# Fitting a helical minibinder to a proteasome assembly chaperone family protein

A glutamate on a helix near the target's C-terminus is the landmark of this site, because both helices of the starting binder meet there. The target is a proteasome assembly chaperone family protein from Thermoplasmata, and the binder is 93 residues long. All structures and outcomes here are computed predictions, and none comes from an experiment.

Target sequence: MAVKTIRYADMGLENPVAIIGFPSVGLVSSIMANYMVGQLEMGAIAGLSSPTMPPYCLIHRGVAYPPVRFYGRKHTTKTGRDLIVCLSEYAPKPEDCYEVVQAILSYLNYAGCRDIVCLEGTARMSEDDVPVVCGVGPGSDKMIKKSKFALMEGGMVKGITGVMLYEAPTWGMGITSIMVPANPNLPDPGSAAQFVPAISSMIPGLRLSTKPLLGEAEEIRKKIQSDQEAAERQEEEVAGNLYG

Starting binder: DDDDDDDRRRRRRRRRRDDDDQEEILKFIFTLAEPQIVQALQDLEEVLEKMKSGNPDESPDELKEEYKEAKKELEQAIKTFDYYSDRLKKRRR

Structure prediction before any mutation:
Amino acid sequence: MAVKTIRYADMGLENPVAIIGFPSVGLVSSIMANYMVGQLEMGAIAGLSSPTMPPYCLIHRGVAYPPVRFYGRKHTTKTGRDLIVCLSEYAPKPEDCYEVVQAILSYLNYAGCRDIVCLEGTARMSEDDVPVVCGVGPGSDKMIKKSKFALMEGGMVKGITGVMLYEAPTWGMGITSIMVPANPNLPDPGSAAQFVPAISSMIPGLRLSTKPLLGEAEEIRKKIQSDQEAAERQEEEVAGNLYG
Amino acid sequence: DDDDDDDRRRRRRRRRRDDDDQEEILKFIFTLAEPQIVQALQDLEEVLEKMKSGNPDESPDELKEEYKEAKKELEQAIKTFDYYSDRLKKRRR
Repeated sequence: MAVKTIRYADMGLENPVAIIGFPSVGLVSSIMANYMVGQLEMGAIAGLSSPTMPPYCLIHRGVAYPPVRFYGRKHTTKTGRDLIVCLSEYAPKPEDCYEVVQAILSYLNYAGCRDIVCLEGTARMSEDDVPVVCGVGPGSDKMIKKSKFALMEGGMVKGITGVMLYEAPTWGMGITSIMVPANPNLPDPGSAAQFVPAISSMIPGLRLSTKPLLGEAEEIRKKIQSDQEAAERQEEEVAGNLYG
Repeated sequence: DDDDDDDRRRRRRRRRRDDDDQEEILKFIFTLAEPQIVQALQDLEEVLEKMKSGNPDESPDELKEEYKEAKKELEQAIKTFDYYSDRLKKRRR
């Protein structure tokens, strides 16, 4: 019944920082995590197995991967850090979150990870909403400062991120959650781009461009505008028929 | 002239990389759309089972709201899937 780890490769990572990207508001966390894997050409190193996982796999270049998987990267600069990205298209049910978190933390402990950064989206309620950050455990205060995000003064963090925030310190790990306001109704690569400066400051030696994210954001913006214009024409036609 | 040609080649390479990276984002969002539909169908099925069983822990009004939200989630996931499926068909041609 327990969630288990499947190990694909040993890259000899030394004290890696882990990025966690599970589905979130606007899908910003999954979008960003996948973007990092591609931009940094990361290799798959592990995955999770569980009876409670959804019944699908991801195929990439003919190889099957589970819904929750880990990618690794050795740094290429003297001041850089090795990196793990945990990526998922699957949002665990509330009752499954604890077992999934323990499996993630168990694997990260095996890999020698002491620092975790969770990516999250919050529902945008106002144009004034800003990215926020919180954290706990060893080293999280430094990561919070490096993010340059506003401190989350209070509230509730749910799901995988919420459980991981209170469980990671029991493994001796520091954890920081960075959260961007995002569109709750559509994929939001534009809001995901806000993670880039924060991640680059928190994890030295990474080079991440925002241009592809902003390019896709522009295409989505065009779609939204087109739908609004069509809806306005529909309303005008209905109003005309009622009076005409 | 040689300097101008090198600049054009460098600009072309940067545009191709950015276009390739944007296409990978598009493909990934399309990959997300199918699991989102599956999740939305599972959420809807769970609400329908609660309605059939007469769950005493939730009122009829609470179940009706859950159904409304699950239905909205499914509609949005389908719309996302259709949009990105169409985008991918056009780019492959």

That glutamate is the target's Glu216. The binder's first helix runs from beside it, across the target's Tyr35 and Ile31, to loops carrying Glu89 and Tyr56. The second helix lies against the target's Pro187, Ile220 and Lys223. Each round makes its swaps in the incumbent, the best binder so far, and is judged against it.

## The core of the first helix

Round 1. Carrying Gln22His, Phe28Tyr and Gln39Phe, the binder is probably far weaker than the incumbent. Its Gln22 had hydrogen-bonded to the backbone of target Gly215, its Phe28 lay against target Ser30, Ile31, Asn34 and Glu89, and its Gln39 only grazed target Ala91. The variant cannot be placed reliably. An extra hydroxyl might crowd position 28, but no swap can be singled out.

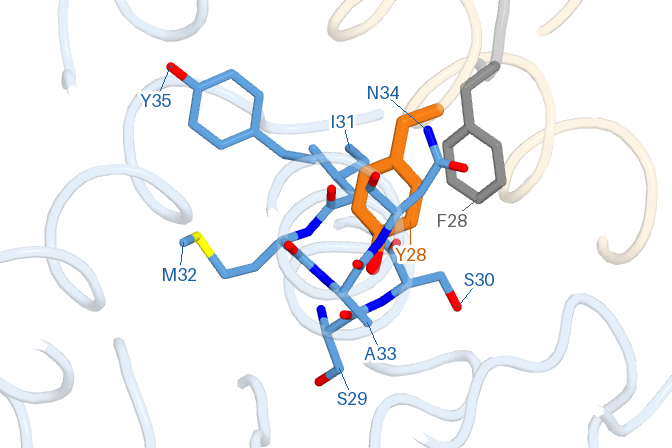
Phe28Tyr overlaid on the earlier pose near target Ser30, Ile31 and Asn34, with the old side chain gray, the new one orange and target residues blue. Dashes in these pictures mark polar contacts in a single prediction; the text follows the consensus of the predictions, so the two can differ.

Round 2. Swapping in Leu26His and Leu32Tyr is expected to leave a much weaker binder. Leu26 hardly reached target Glu216, whereas Leu32 nestled against target Leu27, Ser30 and Glu89. No dependable pose emerges. Tyrosine may be too large for that space, though the histidine could also contribute.

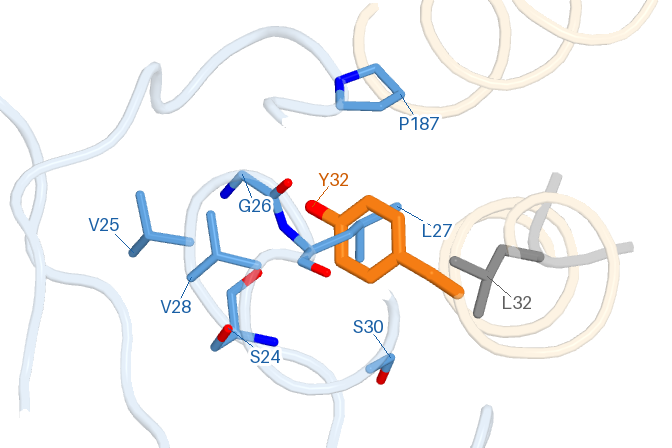
Leu32Tyr overlaid on the earlier pose near target Leu27 and Ser30.

Round 3. Our model suggests that Ile25Gln with Phe28Ala severely hinders recognition of the target. Ile25 sat in a largely hydrophobic patch formed by target Tyr35, Pro212, Leu213 and Glu216. Making it polar while removing the nearby ring plausibly strips away much of the buried surface, and the binder's position becomes uncertain.

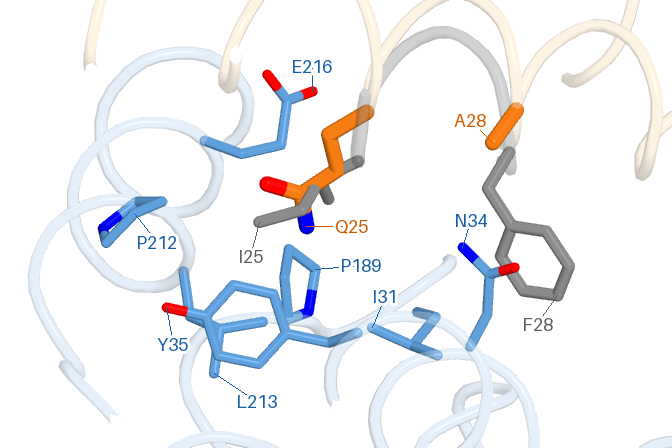
Ile25Gln and Phe28Ala overlaid on the earlier pose near target Ile31, Asn34, Tyr35 and Leu213.

## Both helices, around the target's Glu216

Round 4. Tyr83Pro with Tyr84Phe: no real change in predicted binding. Tyr83 had touched target Lys223 and hydrogen-bonded to the backbone of target Glu219, while proline just brushes the lysine. Phe84 loses the hydrogen bond to target Glu216, keeps Ile220 and adds Pro187. New contacts along the first helix, including a hydrogen bond from binder Gln36 to the backbone of target Glu89, may offset the losses. The incumbent stays.

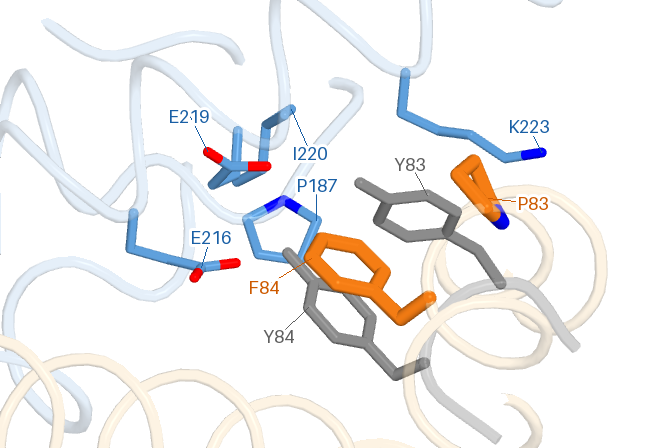
Tyr83Pro and Tyr84Phe beside target Pro187, Glu216, Ile220 and Lys223.

Round 5. Of the two, the incumbent and the Gln22Arg plus Leu32Val variant, the better predicted binder is the incumbent, by far. Gln22 had rested on target Pro212, Gly215 and Glu216, and Leu32 on target Leu27, Ser30 and Glu89. One side chain gains length and charge while the other shrinks, but without a trustworthy pose the contacts cannot explain the drop.

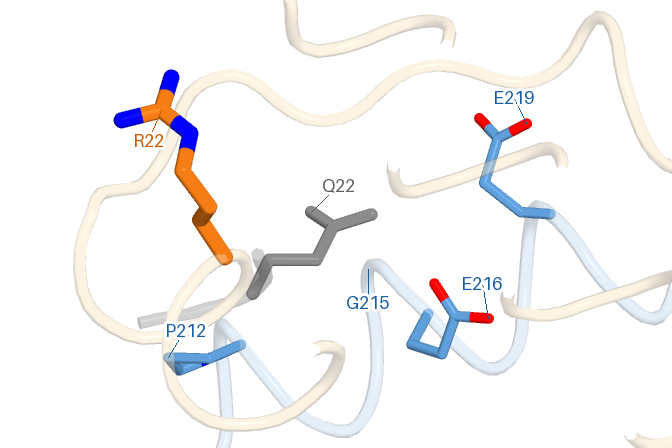
Gln22Arg overlaid on the earlier pose near target Pro212, Gly215, Glu216 and Glu219.

Round 6. Ile29Trp with Tyr84His leaves the binder much weaker in the prediction. Ile29 had fitted against target Ile31, Pro187 and Pro189, and Tyr84 against target Glu216 and Ile220. This variant also lacks a convincing placement. A bulky indole could hold the surfaces apart, although its effect cannot be separated from the histidine's.

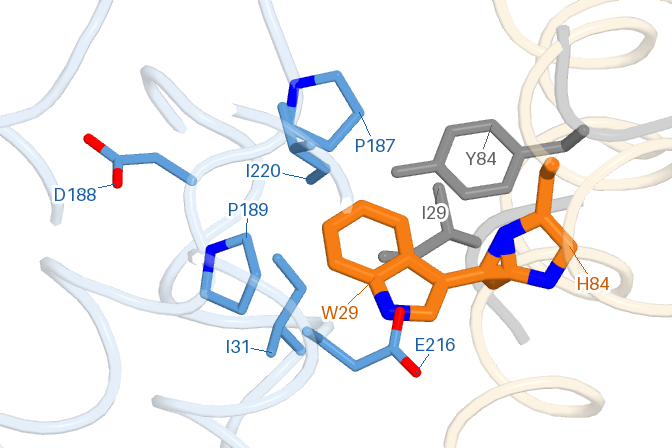
Ile29Trp and Tyr84His near target Ile31, Pro187, Pro189 and Glu216.

Round 7. Carrying Asp21Leu and Gln22Arg, the binder is probably stronger, and it becomes the incumbent. Leu21 gives up the aspartate's hydrogen bond to target Gln39 but lies against target Tyr35, Gln39 and Pro212. Arg22 preserves the bond to the backbone of target Gly215 and adds a salt bridge to target Glu219. Both make chemical sense, with leucine covering nonpolar rings and arginine facing an acidic helix. Evidently Arg22, also present in round 5, can be accommodated.

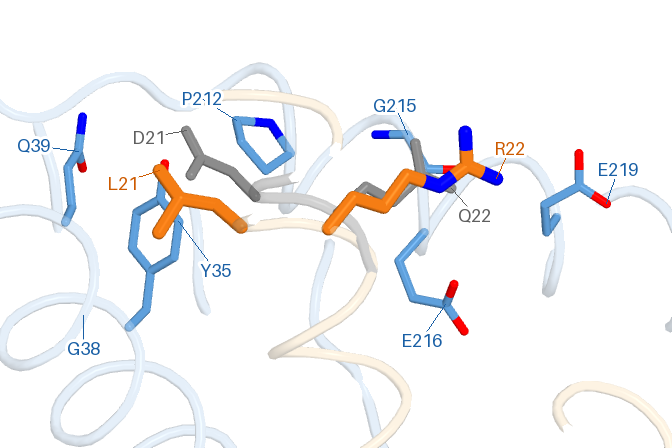
Asp21Leu and Gln22Arg with target Tyr35, Gln39, Pro212, Gly215 and Glu219.

Round 8. Swapping in Tyr84Met is expected to weaken the binder. Methionine touches target Pro187 but cannot replace the tyrosine's hydrogen bond to target Glu216. Binder Arg91 picks up that glutamate, while binder Arg22 loses its bridge to target Glu219. Since phenylalanine was tolerated in round 4, the missing hydroxyl is unlikely to be the whole explanation.

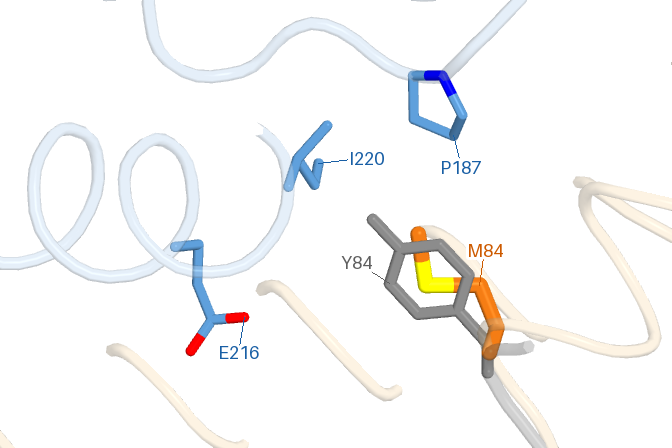
Tyr84Met near target Pro187, Glu216 and Ile220.

Round 9. Our model suggests that Tyr83Leu hinders recognition of the target, so it too is dropped. Leucine touches target Lys223 just as tyrosine did, and the local contacts explain little. Farther away, binder Arg22 loses its hydrogen bond to the backbone of target Gly215, which may reflect a shift in how the binder sits.

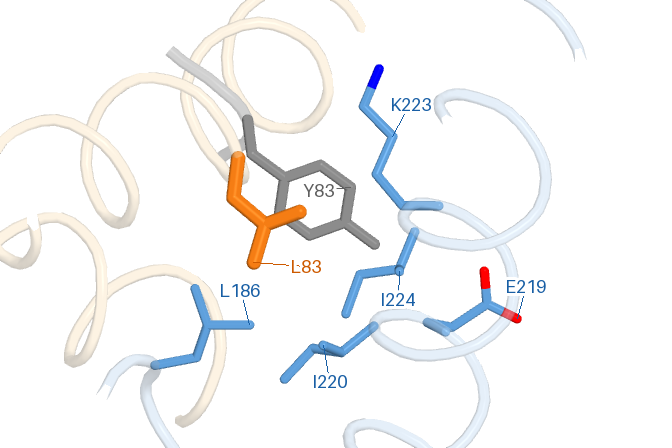
Tyr83Leu beside target Glu219, Ile220 and Lys223.

## The first helix along the target's Asn34 and Glu89

Round 10. Pro35Val: a better predicted binder, and the new incumbent. Proline touched target Tyr56, and valine keeps that contact while also reaching target Glu89. Binder Leu26 and Tyr84 settle against target Glu216 as well. Valine restores the backbone NH that proline lacks, so a more regular helix may be part of the benefit.

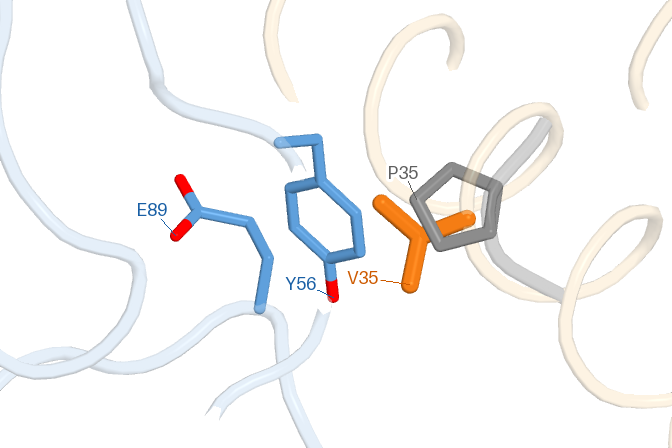
Pro35Val with target Tyr56 and Glu89.

Round 11. Between the incumbent and a variant with Leu32Val and Phe81Lys, the predicted winner is the variant, and both swaps carry forward. Val32 keeps target Leu27 and Glu89 but lets go of Ser30. Binder Thr31 now meets target Glu89, and binder Val35 meets target Tyr90, as though the smaller side chain lets the helix sit closer. Position 81 has no lasting target contact with either residue, so any lysine effect is probably indirect.

Binder Tyr84 also trades target Glu216 for Pro187, so that hydrogen bond appears dispensable. Both swaps from round 5 are now in the incumbent, a reminder that their effect depends on the surrounding sequence.

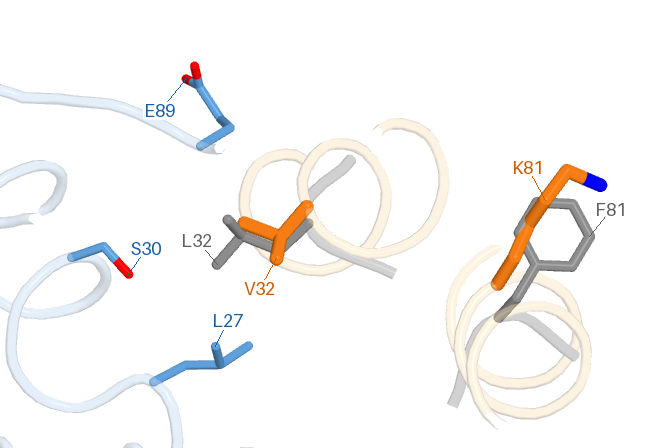
Leu32Val and Phe81Lys, with target Leu27, Ser30 and Glu89.

Round 12. The combination of Glu24Gly, Phe28His and Val38Leu leaves the binder stronger in the model, and all three are kept. Glu24 scarcely met target Asn34, whereas Gly24 hydrogen-bonds to it through the backbone. His28 gives up phenylalanine's contacts with target Leu87 and Glu89, stays against Ile31 and Asn34, and hydrogen-bonds to the side chain and backbone of target Ser30. Leu38 touches target Pro55, as valine did.

A compact polar ring seems to suit this partly polar spot, though the credit belongs to the set.

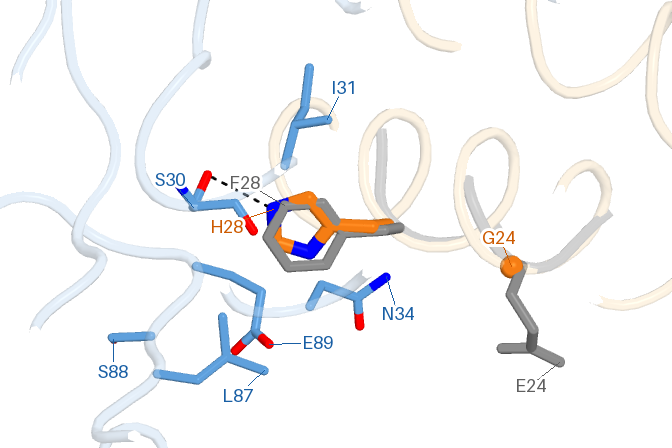
Phe28His and Glu24Gly with target Ser30, Ile31, Asn34 and Glu89.

## From the target's Lys211 to its Tyr90 and Asn185 loops

Round 13. Carrying Asp18Leu and Leu21Glu, the binder is probably no different in strength, and the incumbent stays. Leu18 replaces a salt bridge to target Lys211 with nonpolar contact against Lys211 and Pro212. Glu21 makes the opposite trade, losing target Tyr35 and Gly38 but hydrogen-bonding to target Gln39. The two exchanges may cancel.

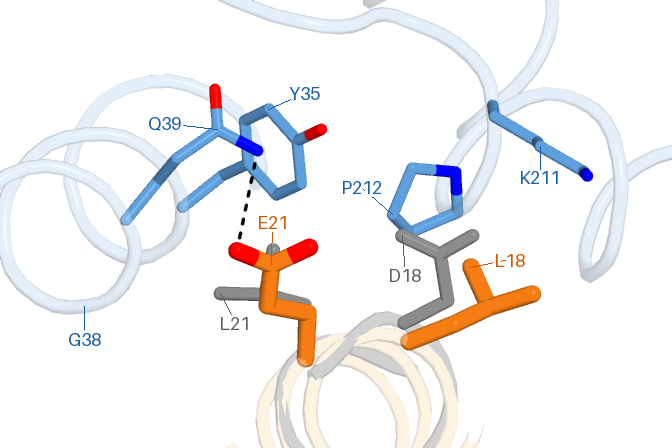
Asp18Leu and Leu21Glu near target Tyr35, Gln39, Lys211 and Pro212.

Round 14. Swapping in Lys52Arg should leave an equally good predicted binder, and it is not adopted. Neither side chain holds a contact with the target, and the positive charge is conserved.

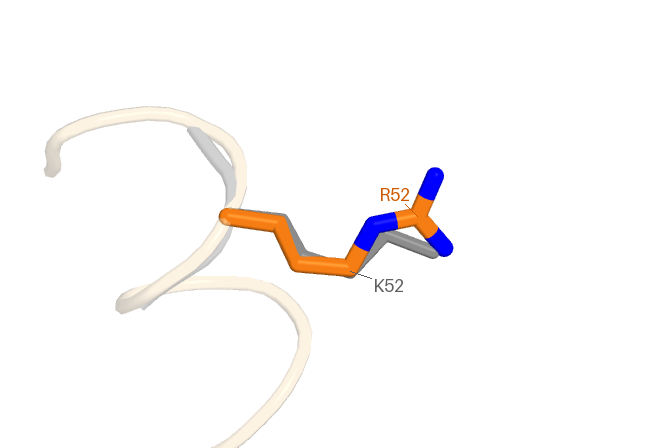
Lys52Arg, with no target residue close enough to draw.

Round 15. Our model suggests that Gln39Met with Pro60Arg hardly affects recognition, so neither is kept. The binder's Met39 retains glutamine's contact with target Pro54 and extends to target Tyr90, a reasonable partner for a flexible hydrophobic chain. Position 60 stays clear of the target, and binder Asp18 loses its salt bridge to target Lys211.

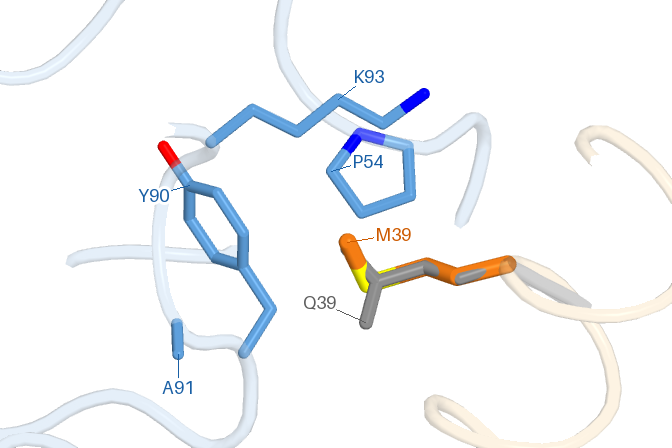
Gln39Met near target Pro54, Tyr90, Ala91 and Lys93.

Round 16. Gln39Met with Lys52Arg: essentially unchanged predicted binding, and the same incumbent. Methionine now touches target Lys93 along with Pro54 and Tyr90, while Arg52 remains off the interface. As Lys52Arg was neutral alone, the methionine's extra reach appears to buy little.

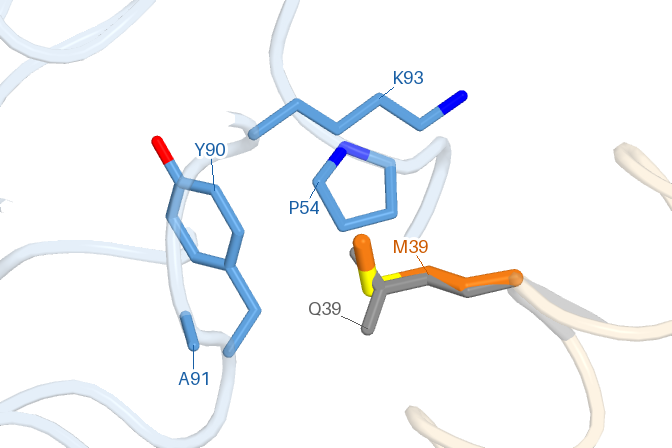
Gln39Met alongside target Pro54, Tyr90 and Lys93.

Round 17. Of the incumbent and the variant with Asp61Ala, Lys79Glu and Tyr84Met, neither is predicted to bind better, so nothing carries forward. Positions 61 and 79 have no persistent target partner before or after. Met84 loses the tyrosine's contact with target Pro187, while binder Arg91 bridges to target Glu216.

Methionine was costly in round 8. Tyr84 may matter less now that it has left the glutamate, or the accompanying swaps may compensate.

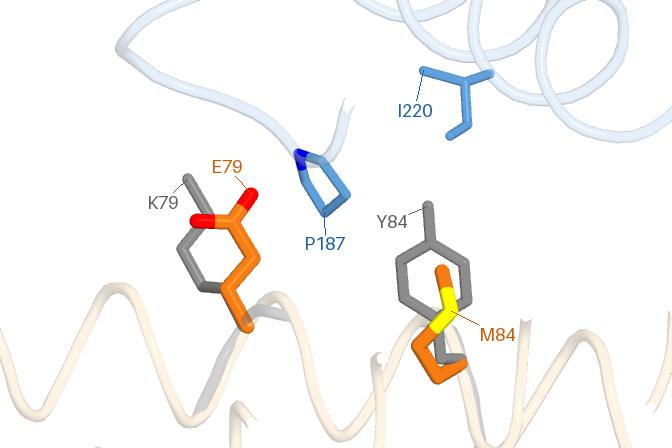
Tyr84Met and Lys79Glu, with target Pro187 and Ile220.

Round 18. Gln76His leaves the binder about equally good in the model and is not retained. Glutamine only skimmed target Asn185, and histidine hydrogen-bonds to its backbone. A bond at such a peripheral site may gain little over bonding to water.

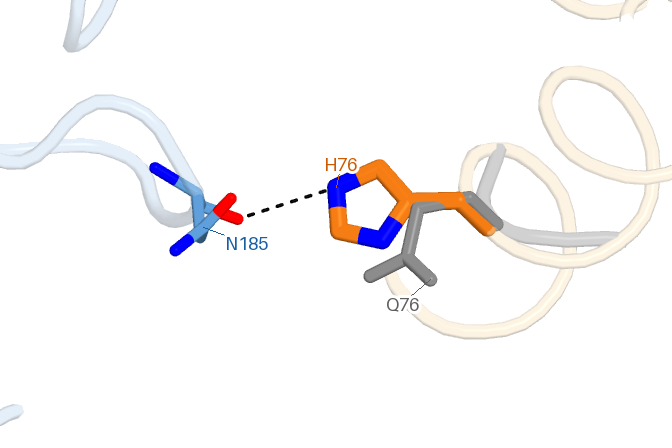
Gln76His beside target Asn185.

## The whole interface

The best design is the one from round 12, carrying Asp21Leu, Gln22Arg, Glu24Gly, Phe28His, Leu32Val, Pro35Val, Val38Leu and Phe81Lys. It is predicted to bind far better than the start, and its interface is modelled with confidence.

Final binder: DDDDDDDRRRRRRRRRRDDDLREGILKHIFTVAEVQILQALQDLEEVLEKMKSGNPDESPDELKEEYKEAKKELEQAIKTKDYYSDRLKKRRR

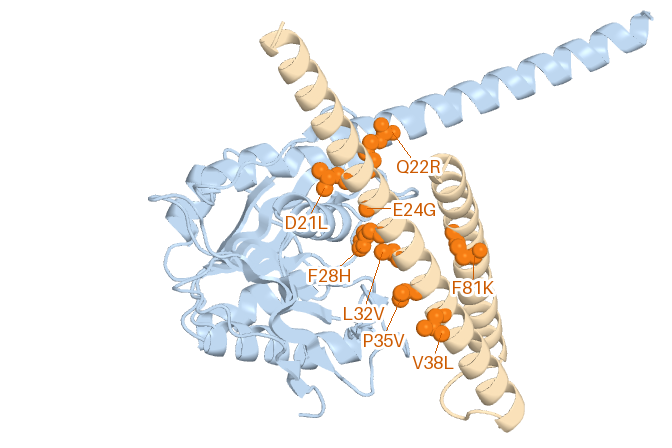
The final complex, with the target pale blue, the binder pale orange and side chains that differ from the start as orange spheres.

The predictions favor a first helix with aliphatic side chains along its contact face. That means Leu21 and Ile25 at the target's Tyr35 and Pro212 patch, Ile29 against target Ile31 and Pro187, and compact valines at 32 and 35 beside target Glu89. Among them, Gly24 and His28 supply hydrogen bonds to target Asn34 and Ser30, though these two were only tested together.

Complementary charges surround this core. Binder Arg22 and Arg87 both pair with target Glu216 in the final model, with Arg22 still bonded to the backbone of target Gly215. Binder Arg17 meets target Glu41, Asp18 meets target Lys211, and Asp43 and Glu46 meet target Lys93. On the second helix, the tyrosines at 83 and 84 are worth keeping, since each lone replacement lowered predicted binding.

The predictions argue against proline at binder position 35. More tentatively, because these swaps came in groups, they disfavor large aromatics at 29 and 32, a polar residue at 25, and tyrosine or alanine at 28. Extra contacts from positions 39 and 76 bring no clear predicted gain, so the stretch from 21 to 35 deserves attention first.